The binder covered a patch of β-strands and adjoining loops on an S4 domain-containing protein from Neomegalonema, with the end of a helix at one edge. Small hydrophobic side chains lay there among several arginines. The binder was a 64-residue minibinder that set two helices against this surface.

Target sequence: MKRDGRGGAKSAPPEALAESSEESGGARRLDKWLFAARWFRTRAAAAEAVASGAVRRNGIRCVKPGQTLNPGDVLTIRRARDVALIRVLAFADRRGGAEQAQGLYQEIGSDHAEPDLASKDARA

Starting binder sequence: GPPPPSDEEMNKINKEIVKALEKIIIKLRERIKKTKDKKRKKKLKEDLRVTIETRRRIVKEMQQ

Co-folded model of the target and the binder:
């Protein structure tokens, strides 16, 4: 008889690790996030924009579509006719509707700034 | 993937970004002046700080 060695309380760190697959898992890729947040119409367009140098992370050009994002990262997104400055607030496993996408970031300098949506301190 | 932009193309991209950030800075300063709520004003000042810092980093990169 074998004790459960899977993530319980044995070799794994705190329970945060056991749940890490949902917190920021595969959705933390820059290209997936840009697609999920509806900055680009397709995942391929997001990846091309990153590879071509149209996206900066914390002021530094990021050309790897798979670059991992963190909450609070500031992205500069250059598109055909505009540039947006946004703060990453959250991640999604898949692309949802427009309202869900707006909850993933806060646009800096926009009249639609709602900083309390995802910045509920550390309580949530 | 697409070929990387030339130095001239990247410089043009950076200039467009800097110009957009300057517009955002102006907008944030105007909004800060009009905001009475101290909590909201503090948030706007943080946004302003981040925007100015982002612009500064890009300008520094253009100096390379």
């Amino acid at each position: 008889m074998k004790r459960d060695g899977r993530g319980g309380a044995k070799s794994a760190p705190p329970e945060a690790l056991a749940e890490s697959s949902e917190e920021s898992g595969g959705a933390r890729r820059l290209d997936k996030w840009l697609f999920a947040a509806r900055w680009f119409r397709t995942r391929a367009a997001a990846a091309e924009a990153v590879a071509s140098g149209a996206v900066r992370r914390n002021g530094i050009r990021c050309v790897k579509p798979g670059q991992t994002l963190n909450p609070g990262d500031v992205l500069t997104i250059r598109r055909a006719r505009d540039v947006a400055l946004i703060r990453v607030l959250a991640f999604a496993d898949r692309r949802g509707g427009a309202e869900q996408a707006q909850g993933l970031y806060q646009e800096i300098g926009s009249d639609h700034a709602e900083p309390d949506l995802a910045s509920k301190d550390a309580r949530a | 993937g697409p070929p990387p932009p030339s130095d001239e193309e990247m410089n043009k991209i950076n200039k467009e970004i800097v110009k957009a950030l300057e517009k955002i800075i102006i907008k944030l300063r105007e909004r800060i002046k009009k905001t009475k709520d101290k909590k909201r004003k503090k948030k706007l000042k943080e946004d302003l700080r981040v925007t100015i810092e982002t612009r500064r980093r890009i300008v520094k990169e253009m100096q390379q």

All structures and binding effects described here were inferred by computation, not observed experimentally. Each variant was compared with the parent sequence, meaning the best design up to that point. Every swap was made in the binder.

L21F and R31D, made together in the first helix, were predicted to impair binding severely. F21 kept the leucine's contact with target L85 and also reached T76, while D31 lost the arginine's salt bridge to target D111 and hydrogen bond to the S110 backbone. Either the bulkier ring or the reversed charge could have been responsible, and both were discarded.

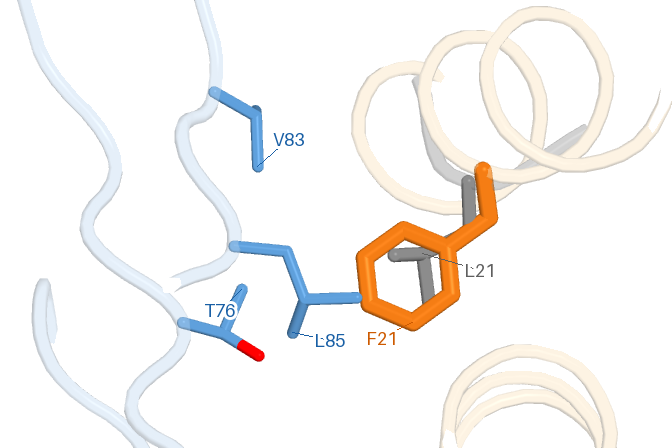
L21F beside target T76, V83 and L85, with the old side chain gray, the new one orange and the target's residues blue. These views use one predicted model apiece and draw its polar contacts as dashes; only those that persist from model to model count as bonds in the text.

With I13Y, in the first helix, computed binding went down. Tyrosine lay against target R78 as isoleucine had, and binder K27 gained a salt bridge to target D111. These contacts did not explain the decline, though the ring may have fitted less comfortably.

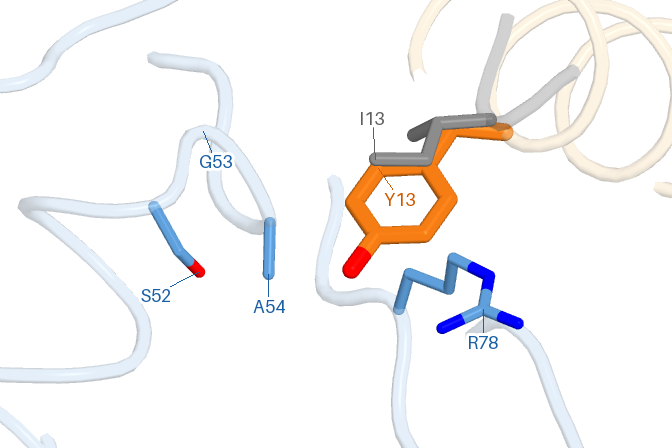
I13Y with target S52, G53, A54 and R78.

A turn further along, E16L was predicted to bind worse. Glutamate had formed a salt bridge with target R78, whereas leucine only grazed R78 and V83. A branched hydrophobic side chain seemed a poor replacement at this polar spot.

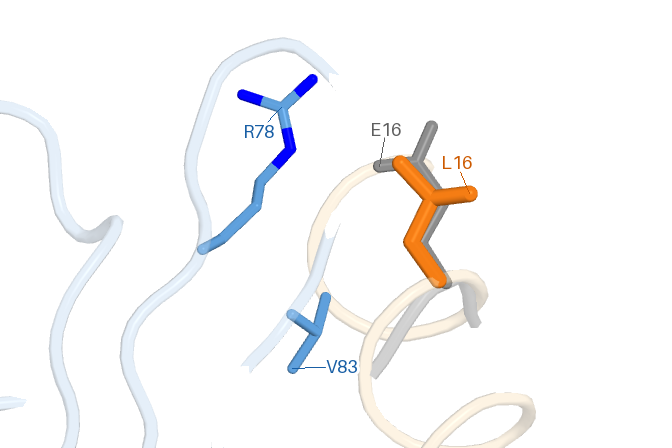
E16L with target R78 and V83.

I58T, in the second helix, improved the modelled interface and entered the parent sequence. Threonine still rested against target R56, and it added a hydrogen bond that isoleucine could not make. Binder T54 also gained contact with target G59. The hydroxyl plausibly suited the arginine's polar tip.

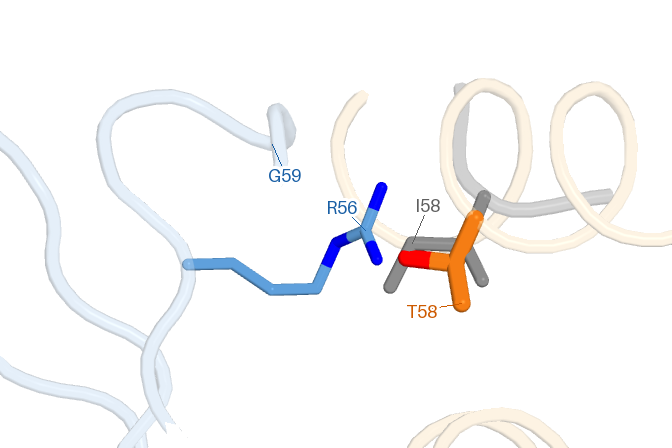
I58T with target R56 and G59.

Computed binding went up with D47H, in the same helix, and the swap was kept. Aspartate had paired with target R87 and touched I108; histidine gave up the salt bridge and lay against Q106 and I108.

The binder also shifted position. Its A20 and K23 met target D111 and its I24 met G109, while its I17 left target T76 and V83 and its L21 left L85. The gain may have come from this reseating as much as from the histidine itself.

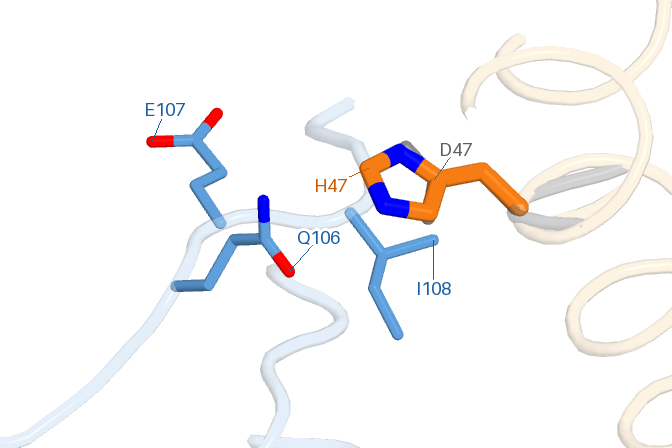
D47H with target Q106, E107 and I108, the old binder overlaid on the new pose.

R57E, in the second helix, left computed binding about the same and was not kept. Glutamate stayed against target G59 but lost the arginine's hydrogen bond to the N58 backbone, suggesting that neither this bond nor the positive charge was essential.

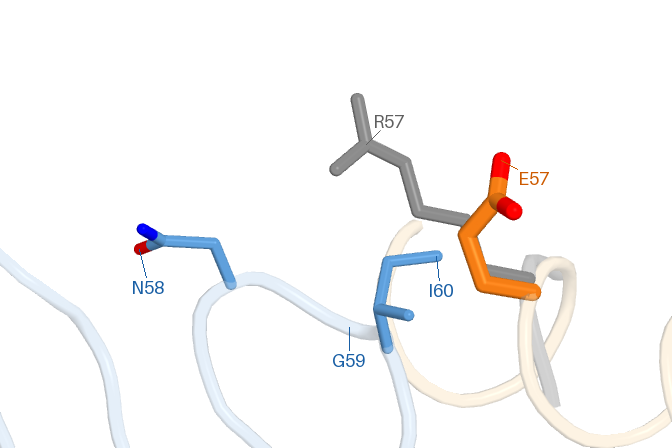
R57E with target N58, G59 and I60.

The modelled interface deteriorated with I13E. Glutamate turned the isoleucine's nonpolar contact with target R78 into a salt bridge, and binder V50 reached target I108, but binder M10 lost touch with target G53. Together with the tyrosine result, this suggested that a compact aliphatic side chain suited the position.

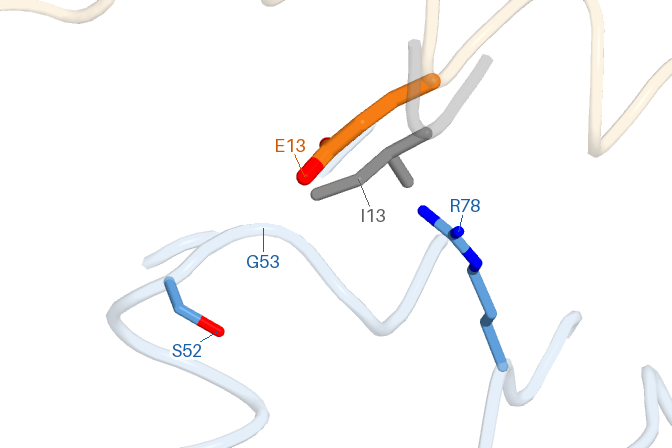
I13E with target S52, G53 and R78.

R57K was predicted to bind about as well as the parent sequence, which stayed in place. Lysine preserved both the hydrogen bond to the target N58 backbone and the contact with G59, as might be expected of another long, basic side chain. Binder H47 lost contact with target Q106.

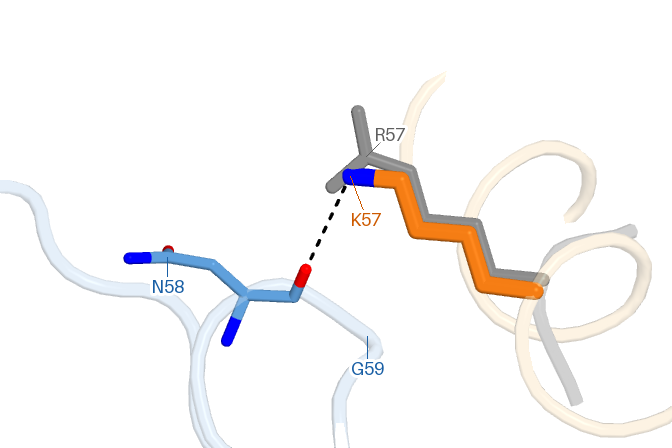
R57K with target N58 and G59.

M10Q in the first helix and R57L in the second were together predicted to improve binding, and both were carried forward. Glutamine kept the methionine's contacts with target G53 and R61, adding hydrogen bonds to the G53 backbone and to R61. Leucine remained against target G59 without the bond to N58.

Elsewhere, binder P2 and I17 regained target A51 and T76 respectively, while binder I24 left target D111 and binder E61 lost a salt bridge to target R61. The glutamine's bonds offered a plausible explanation, but neither swap was tested alone.

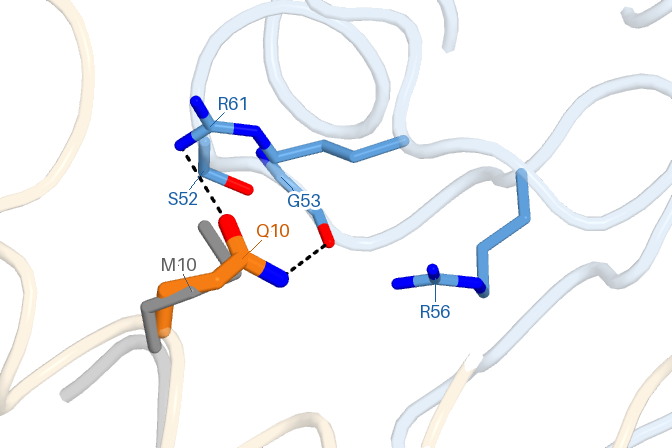
M10Q with target S52, G53, R56 and R61.

R31K made no appreciable difference to computed binding and was set aside. By now this first-helix position had no lasting contact with the target, and lysine found none either. Binder P2 slipped off target A51 at little apparent cost.

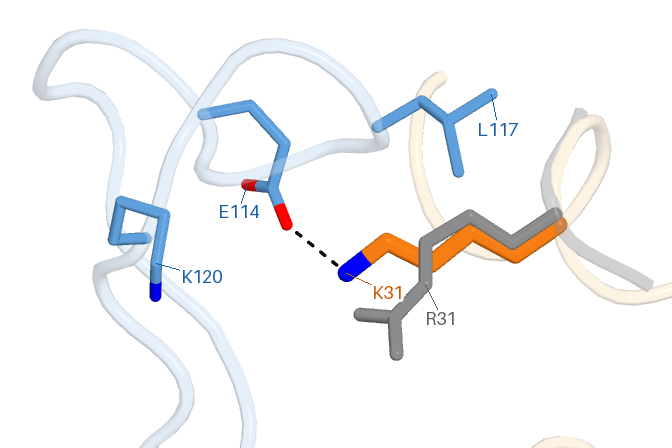
R31K with target E114, L117 and K120.

With T51Y, in the second helix, the modelled interface deteriorated sharply. Tyrosine kept the threonine's contact with target L85, reached I108 and hydrogen-bonded to its backbone. Binder H47 and T54 gained contacts too, but binder I17 lost target R56 and T76, and binder A20 lost target D111. The large ring may have levered the first helix away.

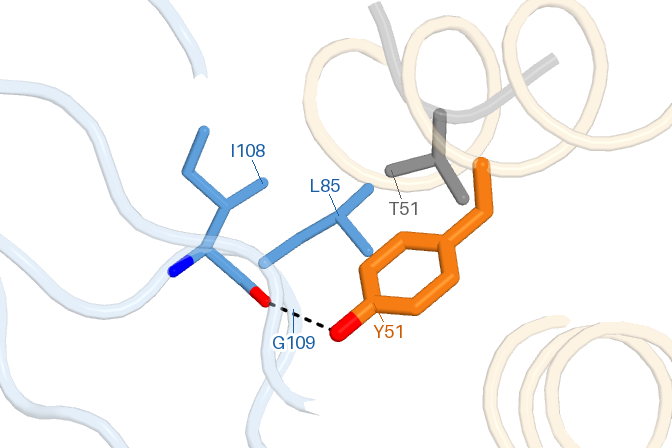
T51Y with target L85, I108 and G109.

R40L, also in the second helix, was predicted to leave binding essentially unchanged and was not adopted. Neither side chain engaged the target consistently, which probably explained why removing the charge mattered so little.

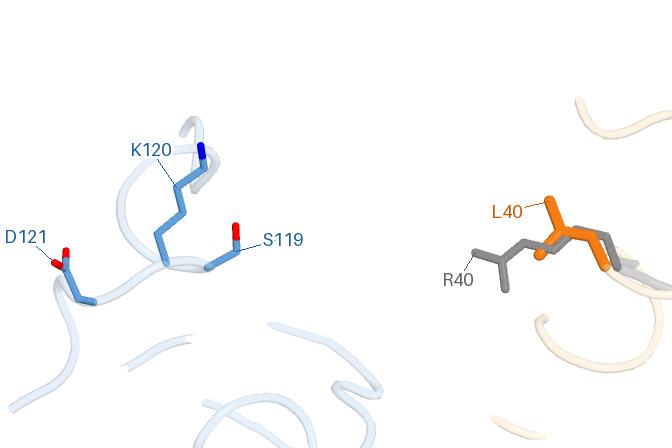
R40L with target S119, K120 and D121.

Computed binding held level with E16K, and glutamate was retained. Lysine lost the salt bridge and brought a positive charge close to target R78, yet still lay against it. The salt bridge therefore seemed dispensable here, and leucine may have fared worse earlier because it hardly reached the arginine.

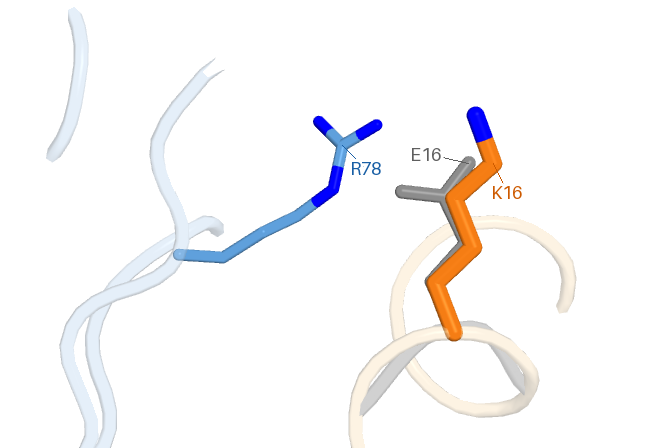
E16K with target R78.

T54M, in the second helix, was predicted to bind much like the parent sequence and went no further. Threonine had touched target L85, and the longer methionine also spread over N58, G59 and V74, while binder I24 regained target D111. There appeared to be room for a flexible side chain, but no clear reward for filling it.

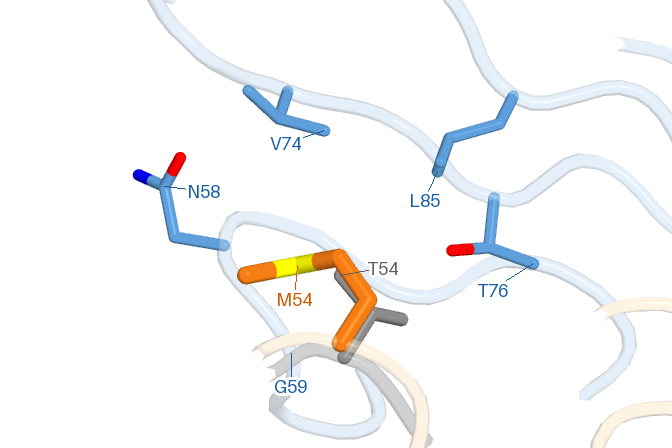
T54M with target N58, G59, V74, T76 and L85.

The reversion T58I had little effect on computed binding, so threonine stayed. Isoleucine touched target R56 without the hydrogen bond. Binder I17 exchanged target R56 and T76 for V83, binder I24 reached target D111, and binder Q10 lost its close contact with target G53. The threonine's earlier advantage seemed to depend on the surrounding sequence or pose.

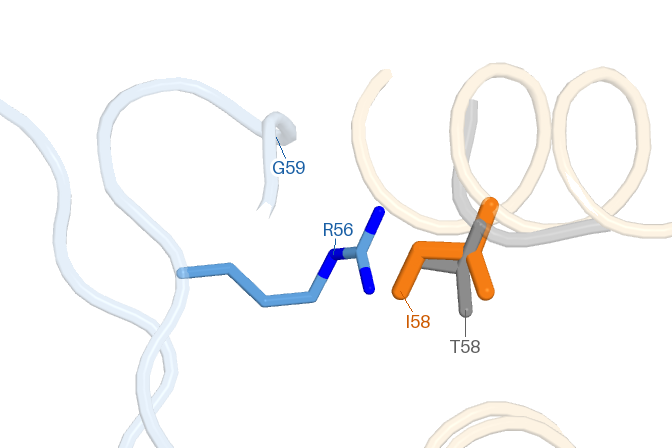
T58I with target R56 and G59.

For I24Y, in the first helix, the modelled interface was no better or worse overall, and the swap was dropped. Tyrosine kept the isoleucine's contacts with target G109 and S110 and added hydrogen bonds to the V83 and D111 backbones and the D111 side chain. Other contacts were reshuffled: binder K23 and R31 gained salt bridges, while binder A20 left target D111 and binder K27 lost its bond to target S110. Gains and losses may have cancelled.

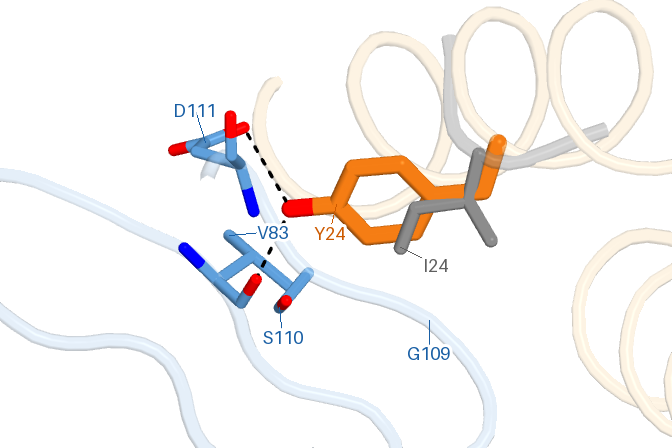
I24Y with target V83, G109, S110 and D111.

R31I and E46D together left computed binding roughly where it had been, and neither was kept. Position 31 remained without a stable target partner. In the second helix, the shorter aspartate preserved the glutamate's salt bridge to target R87, suggesting that either acid could reach it.

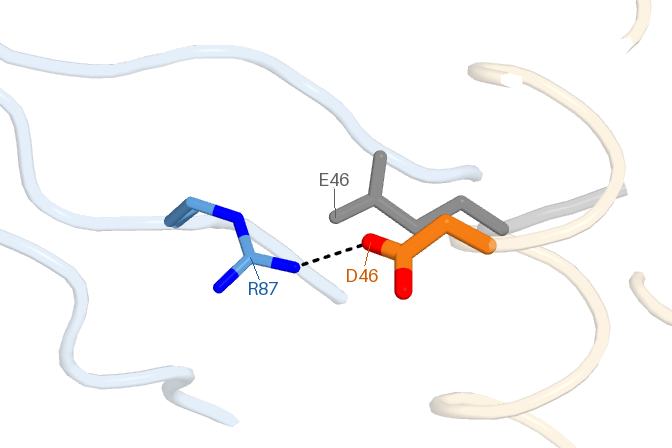
E46D with target R87.

K43N, in the second helix, was predicted neither to improve nor to impair binding, and the parent sequence stood. Lysine had only brushed target Q106, and asparagine made no lasting contact. Binder E46 lost its salt bridge to target R87, so that pairing also seemed to contribute little.

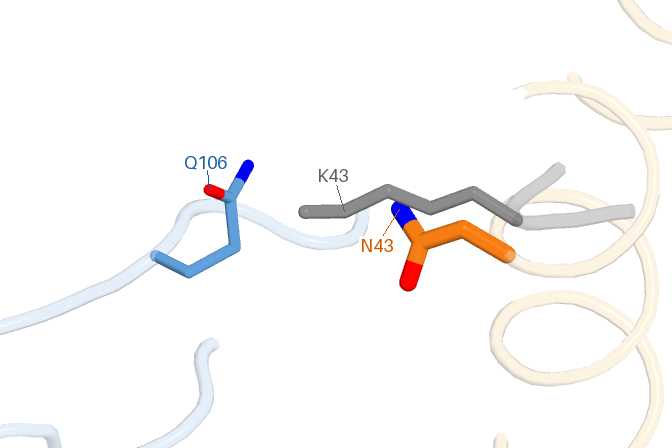
K43N with target Q106.

The best design overall carried M10Q, D47H, R57L and I58T. It was predicted to bind far better than the starting binder, and its interface was modelled with confidence.

Final binder sequence: GPPPPSDEEQNKINKEIVKALEKIIIKLRERIKKTKDKKRKKKLKEHLRVTIETRRLTVKEMQQ

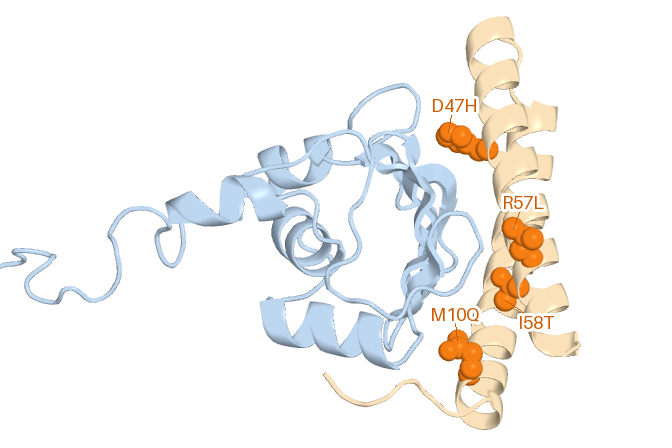
The final complex, with the target pale blue, the binder pale orange and the side chains that differ from the start as orange spheres.

The predictions favored modestly sized side chains over the target's strands. Binder I13 and I17 lay along target R78, with I17 also covering R56 and T76, while binder V50 covered target V74 and binder T51 and T54 covered target L85. Histidine was preferred to aspartate at binder position 47, beside target Q106 and I108.

Polar partners surrounded these contacts. Binder N14, T58 and E61 engaged target R56, although the threonine's advantage depended on context. Binder Q10, favored in combination with L57, bonded to target G53 and R61. Position 16 accepted a long side chain of either charge against target R78, and positions 24, 54 and 57 tolerated varied chemistry.

The predictions argued against tyrosine at binder position 51, tyrosine or glutamate at 13, leucine at 16 and, in the starting design, F21 combined with D31. Extra hydrogen bonds or salt bridges did not reliably raise computed binding, particularly when the first helix gave up contacts in exchange.